Side-chain substitutions in a nanobody against 4-hydroxyphenylacetate 3-monooxygenase reductase

The target is the reductase component of 4-hydroxyphenylacetate 3-monooxygenase, which supplies reduced flavin to its partner oxygenase.

Target sequence: MQLDEQRLRFRDAMASLSPAVNVITTEAEAGAAVSPHRPSCSVTDTPPSVMVCINANSAMNPVFQGNGKLCINVLNHEQEEMARHFAGMTGMTMDDRFGLSGWQKGALGQPVLKGALASLEGEISQVQTIGSHLVYLVEIRNITLSQQGHGLIYFKRRFHPVMMEMDVVA

Starting nanobody sequence: QVQLVESGGGLVQPGGSLRLSCAASGFTLSKANMIWVRQAPGKGPEWIAYINKKGVIVRDDSTKGRFTISRDNAKNTLYLQMTSLKPEDTALYYCARVDPFDDDNSYRGPGTQVTVSS

Predicted structure:
Amino acid sequence: MQLDEQRLRFRDAMASLSPAVNVITTEAEAGAAVSPHRPSCSVTDTPPSVMVCINANSAMNPVFQGNGKLCINVLNHEQEEMARHFAGMTGMTMDDRFGLSGWQKGALGQPVLKGALASLEGEISQVQTIGSHLVYLVEIRNITLSQQGHGLIYFKRRFHPVMMEMDVVA
Amino acid sequence: QVQLVESGGGLVQPGGSLRLSCAASGFTLSKANMIWVRQAPGKGPEWIAYINKKGVIVRDDSTKGRFTISRDNAKNTLYLQMTSLKPEDTALYYCARVDPFDDDNSYRGPGTQVTVSS
């Protein structure tokens, strides 16, 4: 098996995961940016920290690093259309995407998506280059949780709602 | 049609200086967010310096202030001034017009090679 074929198999294997859909936002001196659906991972709760990975040649890197702050917005089941807008699937511009009513200013001044399942505002504490990507370690400073909503996942390159089935009682 | 053409690369000795140019056509440079990126053989791309349309500059800490981004709006040209060059700065350097929403499809030029060697 050739090395290039191993990378293709790796991509196919990662497509079998069912990650929650999130959108990473930032806004301060270096500008505003919305990173479409990005892998994130809980690292520790002491202090609360997550990792976010962004392609190293992305325009978002200097914006995130220059601002030093971001928000991780975990989308709920009814926010698939917004996820498509942020992924660039609908042809909307960045100004149009931030112009949609649905954002509010968080405690750290970051764009927070109204109605998100969770919003995690934090400060970037470390950045490492690994291969083709930058890995951001983010210390979380403010958390907002929605009282309602079901999940949204990205599986086999499609969006899927994940509905809690809590209504059936024996 | 949008074009970006870099120039000013070449062979330079350690401790030397180079000024890279990025000539832009098909859009107004001063209304765009621009970035310099480098890529050494067998390594991933590494952003170096960024200037947004409001003139805010962000530089990567790894160059320790040796590299300075600037632009000349009258010439529609972006620059990267490099000083105190080291062998590890050897790479293909390219400029890009960037959309913070477009992660991988920044419009970039073909790049200019910088080689730092005695």
């Amino acid at each position: 098996m050739q090395l290039d074929e191993q990378r293709l198999r790796f991509r196919d294997a990662m497509a079998s995961l069912s990650p929650a859909v999130n959108v990473i936002t930032t806004e301060a001196e270096a500008g505003a940016a919305v990173s479409p659906h990005r892998p994130s991972c809980s690292v520790t709760d002491t202090p609360p920290s997550v990792m976010v990975c962004i392609n190293a040649n992305s325009a978002m890197n200097p914006v995130f690093q220059g601002n030093g702050k971001l928000c991780i917005n975990v989308l709920n089941h009814e926010q698939e259309e917004m996820a498509r807008h942020f992924a660039g699937m609908t042809g909307m511009t960045m100004d149009d995407r931030f112009g949609l009513s649905g954002w509010q200013k968080g405690a750290l001044g970051q764009p927070v998506l109204k109605g998100a399942l969770a919003s995690l505002e934090g400060e970037i504490s470390q950045v490492q280059t690994i291969g083709s990507h930058l890995v951001y370690l983010v210390e979380i400073r403010n958390i907002t949780l929605s009282q309602q909503g079901h999940g949204l996942i990205y599986f086999k390159r499609r969006f899927h709602p994940v509905m809690m089935e809590m209504d059936v009682v024996a | 049609q949008v074009q970006l053409v870099e120039s000013g690369g070449g062979l330079v000795q350690p401790g030397g200086s180079l000024r890279l140019s990025c000539a832009a056509s098909g859009f107004t440079l001063s209304k765009a967010n621009m970035i310099w990126v480098r890529q050494a053989p067998g390594k991933g791309p590494e952003w170096i310096a960024y200037i947004n349309k409001k003139g805010v500059i962000v530089r990567d800490d790894s160059t320790k202030g040796r590299f300075t981004i600037s632009r000349d709006n009258a010439k529609n040209t972006l620059y990267l001034q490099m000083t105190s060059l080291k062998p590890e700065d050897t790479a293909l350097y390219y400029c890009a017009r960037v959309d913070p929403f477009d992660d991988d499809n920044s419009y970039r030029g073909p790049g200019t090679q910088v080689t730092v060697s005695s």

The site includes a small-residue-rich loop and strand around target Glu29 to Val34, a loop and helix from Ala56 to Gly66, and nearby Arg38, Phe86, Met94 and Phe98. Numbering is sequential along each chain and follows no antibody scheme. All structures and binding effects described here are computed, not measured. Each mutant is compared with the parent sequence, meaning the best design up to that point.

1. The first mutant combines p.Tyr50Met in CDR2 with p.Phe101Ile in CDR3. Binder Tyr50 hydrogen-bonds to the target's Ala30 backbone and rests against Pro62 and Val63, while Phe101 contacts target Val34 and Met94. The pair is predicted to weaken binding greatly, and the nanobody cannot be placed reliably. Both replacements remain hydrophobic, suggesting that greasiness alone is insufficient at one or both positions.

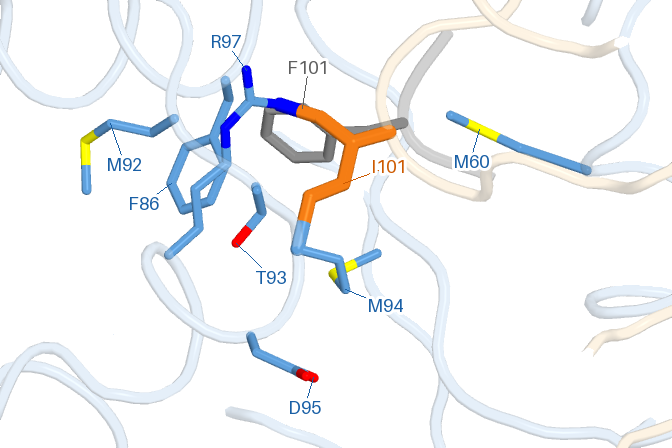
The p.Phe101Ile substitution, with the old side chain gray, the new one orange and target residues, including Met60, Phe86 and Met94, blue. These views use one predicted model apiece and draw its polar contacts as dashes; the description keeps to bonds found in a majority of the models.

2. In CDR1, p.Ile35His replaces a side chain that touches target Pro62. This mutant comes out behind in the prediction. Its binding geometry is uncertain, but a polar imidazole may suit the proline ring less well than isoleucine does.

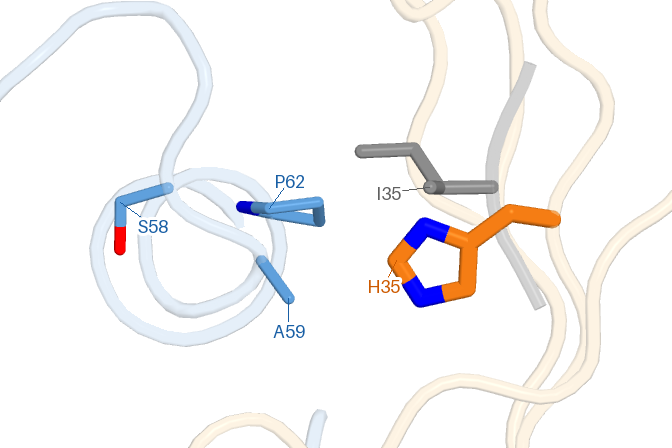
The p.Ile35His substitution beside target Ser58, Ala59 and Pro62.

3. On its own, p.Tyr50Arg exchanges the ring that links target Ala30 with Pro62 and Val63. The calculation strongly disfavors it and settles on no trustworthy arrangement. A flexible, charged chain probably cannot reproduce the flat nonpolar face and fixed hydroxyl of tyrosine.

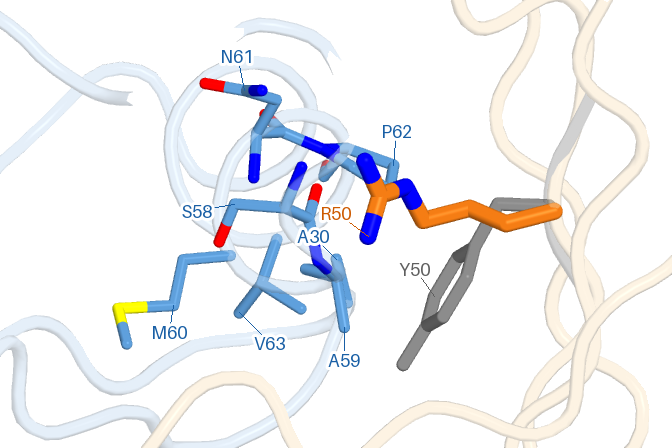
The p.Tyr50Arg mutant laid onto the parent's pose, near target Ala30, Pro62 and Val63.

4. The CDR3 substitution p.Val98Glu alters a residue lying against target Ala59. It is predicted to destabilize the complex. No dependable contacts emerge, though burying a carboxylate beside a methyl group would plausibly be costly.

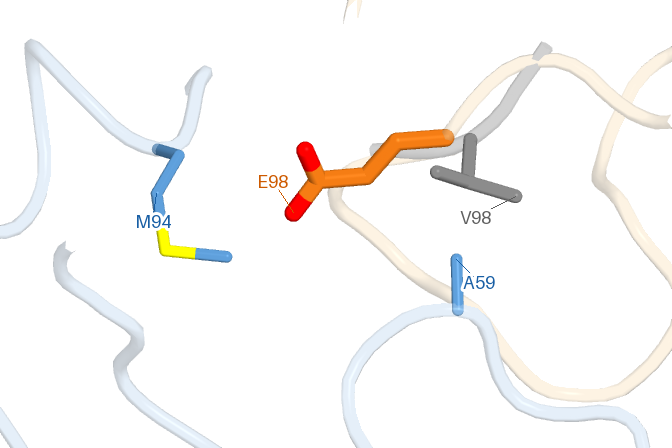
The p.Val98Glu substitution with target Ala59 and Met94.

5. Here p.Tyr50Ser accompanies p.Asp104Thr. Binder Tyr50 spans target Ala30, Pro62 and Val63, whereas Asp104 has no consistent partner. The mutant falls far behind in the prediction, with its placement unresolved. Serine keeps a hydroxyl but is probably too short to bridge the site, although a cost from Thr104 cannot be excluded.

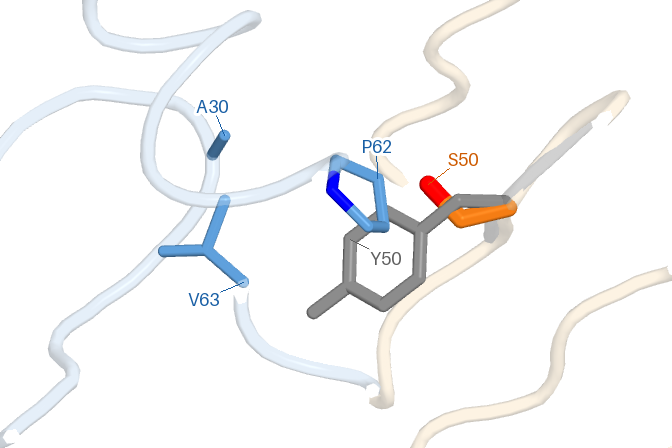
The p.Tyr50Ser substitution, overlaid on the parent's pose, with target Ala30, Pro62 and Val63.

6. The next mutant carries p.Tyr50Val, at the same bridging position, and p.Pro100Phe, where proline touches target Ala33. Together they are predicted to diminish binding sharply. Valine may leave a gap and phenylalanine may crowd CDR3, but without a credible bound structure both ideas are conjecture.

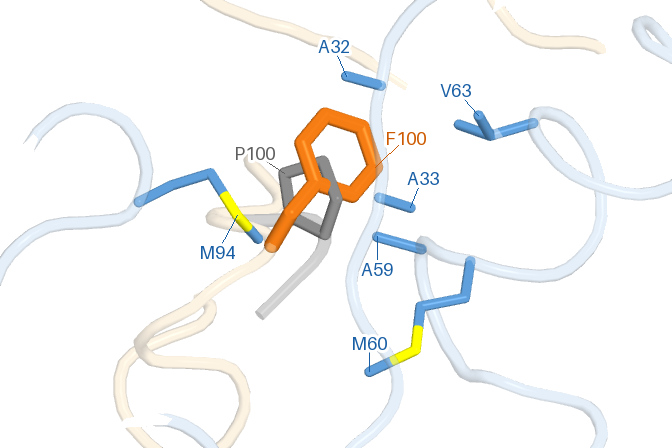
The p.Pro100Phe substitution, overlaid on the parent's pose, near target Ala32, Ala33 and Met60.

7. Within CDR3, p.Phe101Tyr is paired with p.Asn105Tyr. Binder Phe101 meets target Val34 and Met94, and Asn105 makes no lasting contact. The pair is predicted to strengthen binding, and both substitutions enter the parent sequence. Tyr101 contacts target Met94 and Phe98, Tyr105 reaches target Ala59, and binder Asp103 loses its contact with target Met60. Added aromatic packing is a likely explanation, though neither substitution can be credited separately.

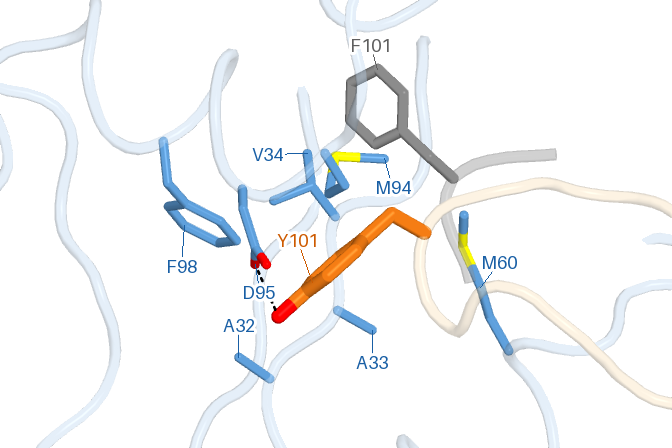
The p.Phe101Tyr substitution among target Val34, Met94 and Phe98.

8. In CDR2, p.Val58Ala trims a side chain that now sits against target Pro62 and Gly66. The change is predicted to destabilize the complex severely, leaving no well-defined binding mode. The two lost methyl groups may be needed to cover this stretch of helix.

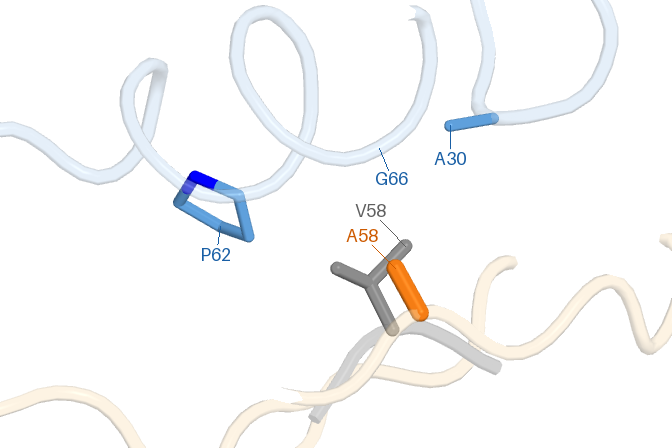
The p.Val58Ala substitution with target Ala30, Pro62 and Gly66.

9. This mutant joins p.Tyr50Asn to p.Val98Gly. The tyrosine engages target Ala30, Pro62 and Val63, and the valine touches target Ala59. The combination is heavily disfavored by the calculation, and its contacts cannot be assigned. Both changes remove nonpolar surface, and glycine may also loosen CDR3.

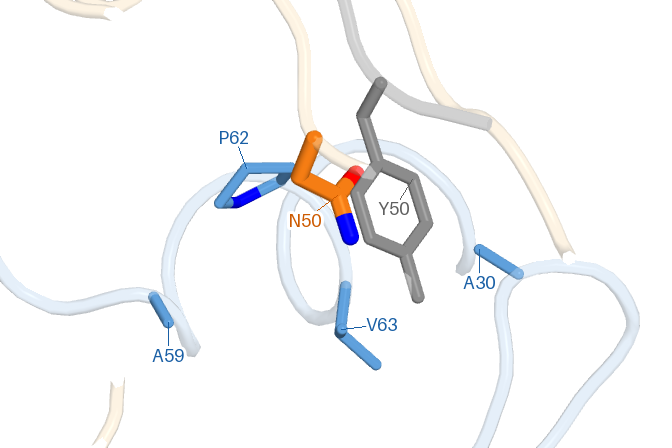
The p.Tyr50Asn substitution near target Ala30, Ala59, Pro62 and Val63.

10. With p.Tyr50Leu and p.Tyr105Arg, two rings are exchanged, one between target Ala30 and the helix and the other against target Ala59. Predicted binding is greatly diminished, and no convincing complex results. Leucine cannot supply the side-chain hydrogen bond, and arginine brings charge near an alanine, so either could contribute.

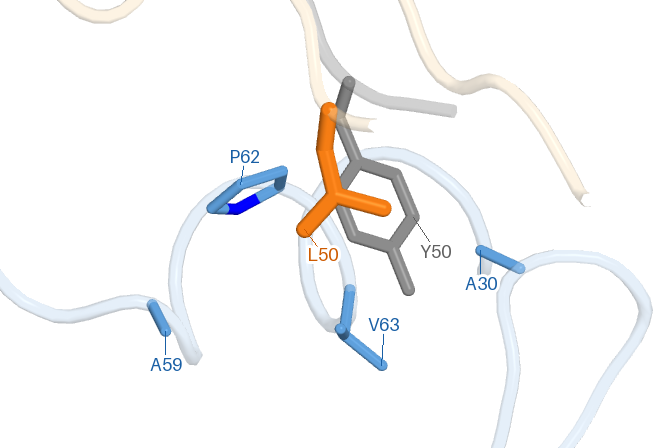
The p.Tyr50Leu substitution near target Ala30, Ala59, Pro62 and Val63.

11. The single substitution p.Pro100Asn replaces a proline that only grazes target Ala32, Ala33 and Met60. It comes out ahead in the prediction and is carried forward. Asn100 finds no steady partner, but binder Tyr101 gains contact with target Met60. The new residue's own contacts do not explain the result; perhaps the loop settles differently in this particular background.

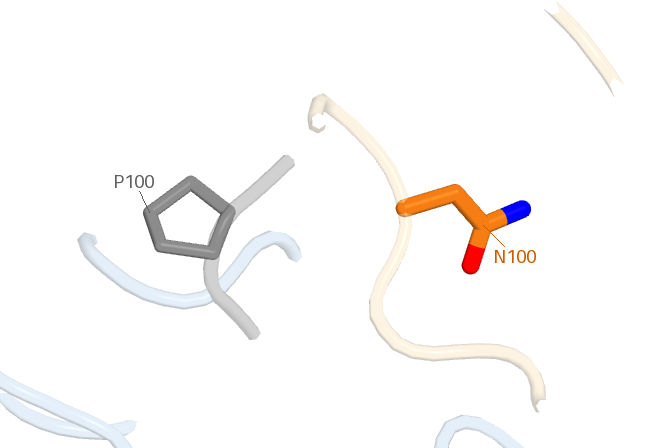
The p.Pro100Asn substitution, with the old binder laid onto the new pose and no target residue close enough to draw.

12. Two CDR2 substitutions come together in p.Tyr50Arg and p.Val56Ala. Binder Tyr50 still bridges target Ala30, Pro62 and Val63, and Val56 leans on target Glu29. The mutant is predicted to weaken binding markedly, and its orientation is uncertain. Arg50 alone was very costly in mutant 3, so little can be concluded about Ala56.

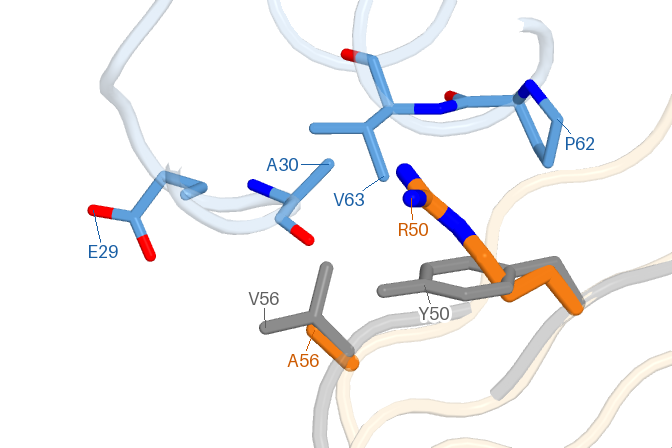
The p.Tyr50Arg and p.Val56Ala substitutions, overlaid on the parent's pose, with target Glu29, Ala30, Pro62 and Val63.

13. In CDR3, p.Asp103Gly removes a side chain that at this stage only brushes target Asn57 and Ser58. Predicted binding is essentially unchanged, and the parent sequence keeps Asp103. Gly103 forms a backbone-to-backbone hydrogen bond with target Ala59, which may offset whatever little is lost.

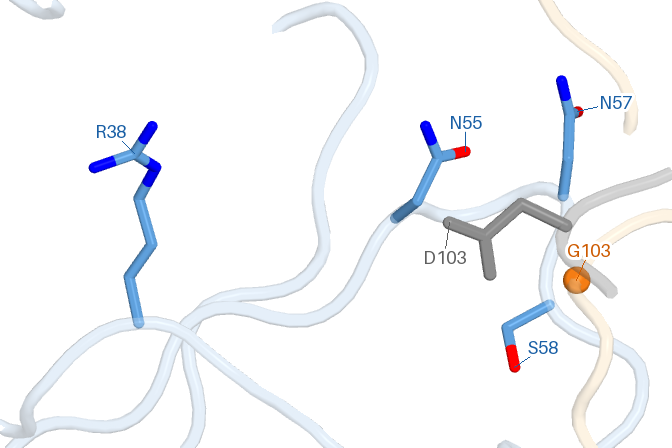
The p.Asp103Gly substitution near target Arg38, Asn57 and Ser58.

14. The substitution p.Asn52Ser shortens a CDR2 residue that hydrogen-bonds to the target backbone at Glu29 and Ala30. It is favored by the calculation and joins the parent sequence. Ser52 keeps the bond to Glu29 and nestles against Ala30 as the nanobody shifts. Binder Lys54 gains packing and a salt bridge with target Glu29, and binder Trp47 reaches target Asn61. Meanwhile binder Val58 and Tyr101 lose touch with target Gly66 and Met60, respectively. The smaller side chain probably lets CDR2 fit the target loop more closely.

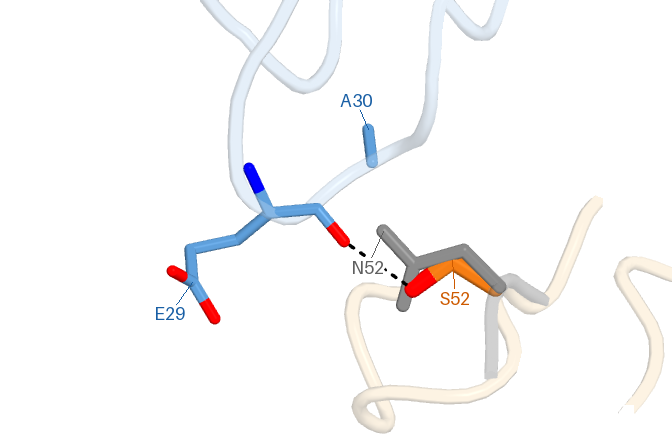
The p.Asn52Ser substitution beside target Glu29 and Ala30, with the old binder laid onto the new pose.

15. Next, p.Ser52Asp is combined with p.Tyr101Arg. Binder Ser52 engages target Glu29 and Ala30. Tyr101 now shares a backbone hydrogen bond with target Ala32 and contacts that residue, Ala33, Val34, Met94 and Phe98. The mutant comes out far behind in the prediction. Asp52 holds no stable contact, and Arg101 merely skims target Met94 and Arg97. In the shifted pose, binder Ile35, Pro45 and Val58 pick up contacts, but Tyr50 loses its hold on target Ala30 and Lys54 its packing against target Glu29. Repulsion between Asp52 and target Glu29, and a positive charge facing the hydrophobic patch, are both plausible causes.

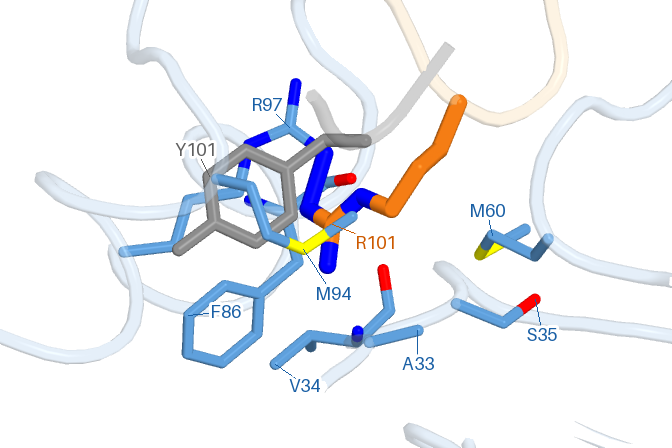
The p.Tyr101Arg substitution near target Val34, Met94 and Arg97, with the old binder laid onto the new pose.

16. This mutant pairs p.Lys54Asn with p.Asn100Pro. Binder Lys54 forms a salt bridge with target Glu29, while Asn100 touches target Ala32 and hydrogen-bonds to its backbone. The pair is predicted to boost binding, and both substitutions are kept. Asn54 hydrogen-bonds to the backbone and side chain of Glu29. Pro100 rests on Ala32 and makes a backbone hydrogen bond with target Val34. Binder Tyr101 trades target Ala32 and Ala33 for Phe86, and Asp103 gains a salt bridge with target Arg38 and a backbone bond with Ala59. Since removing this proline was favored in mutant 11, either its value depends on the pose or Asn54 accounts for the gain.

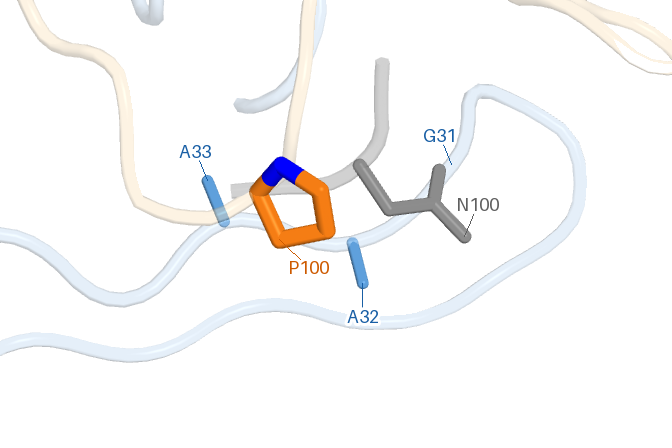
The p.Asn100Pro substitution beside target Gly31, Ala32 and Ala33.

Mutant 16 is the best design overall, with a confidently modelled interface and predicted binding far ahead of the start. Its net substitutions are p.Asn52Ser, p.Lys54Asn, p.Phe101Tyr and p.Asn105Tyr.

Final nanobody sequence: QVQLVESGGGLVQPGGSLRLSCAASGFTLSKANMIWVRQAPGKGPEWIAYISKNGVIVRDDSTKGRFTISRDNAKNTLYLQMTSLKPEDTALYYCARVDPYDDDYSYRGPGTQVTVSS

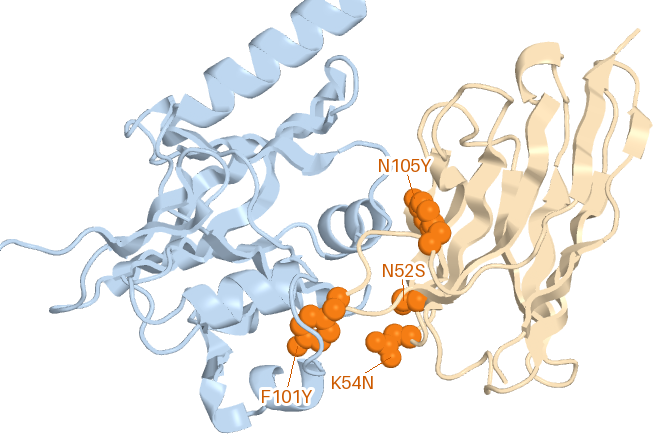
The whole final complex, with the target pale blue, the binder pale orange and side chains that differ from the start as orange spheres.

The predictions favor a binder that holds the target's Glu29–Ala30 loop and Pro62–Val63 helical surface together. Binder Tyr50 does this with a ring and a hydroxyl. Every mutant lacking it falls far behind, although only arginine was tried alone and no other aromatic was tried. Around it, the calculation prefers branched nonpolar side chains at binder positions 35, 58 and 98, while framework Pro45 and Trp47 add packing. Facing target Glu29, it favors small, neutral hydrogen-bonding residues, Ser52 and Asn54, with Val56 alongside.

In CDR3, the favored design places one aromatic residue, Tyr101, against target Val34, Phe86, Met94 and Phe98, and another, Tyr105, against target Asn57 and Ala59. The preference at binder position 100 may depend on context, and Asp103 reaches target Arg38 in the final model despite being dispensable earlier. The predictions argue against replacing Tyr50, shrinking Val58, or putting polar or charged groups against the target's nonpolar surfaces.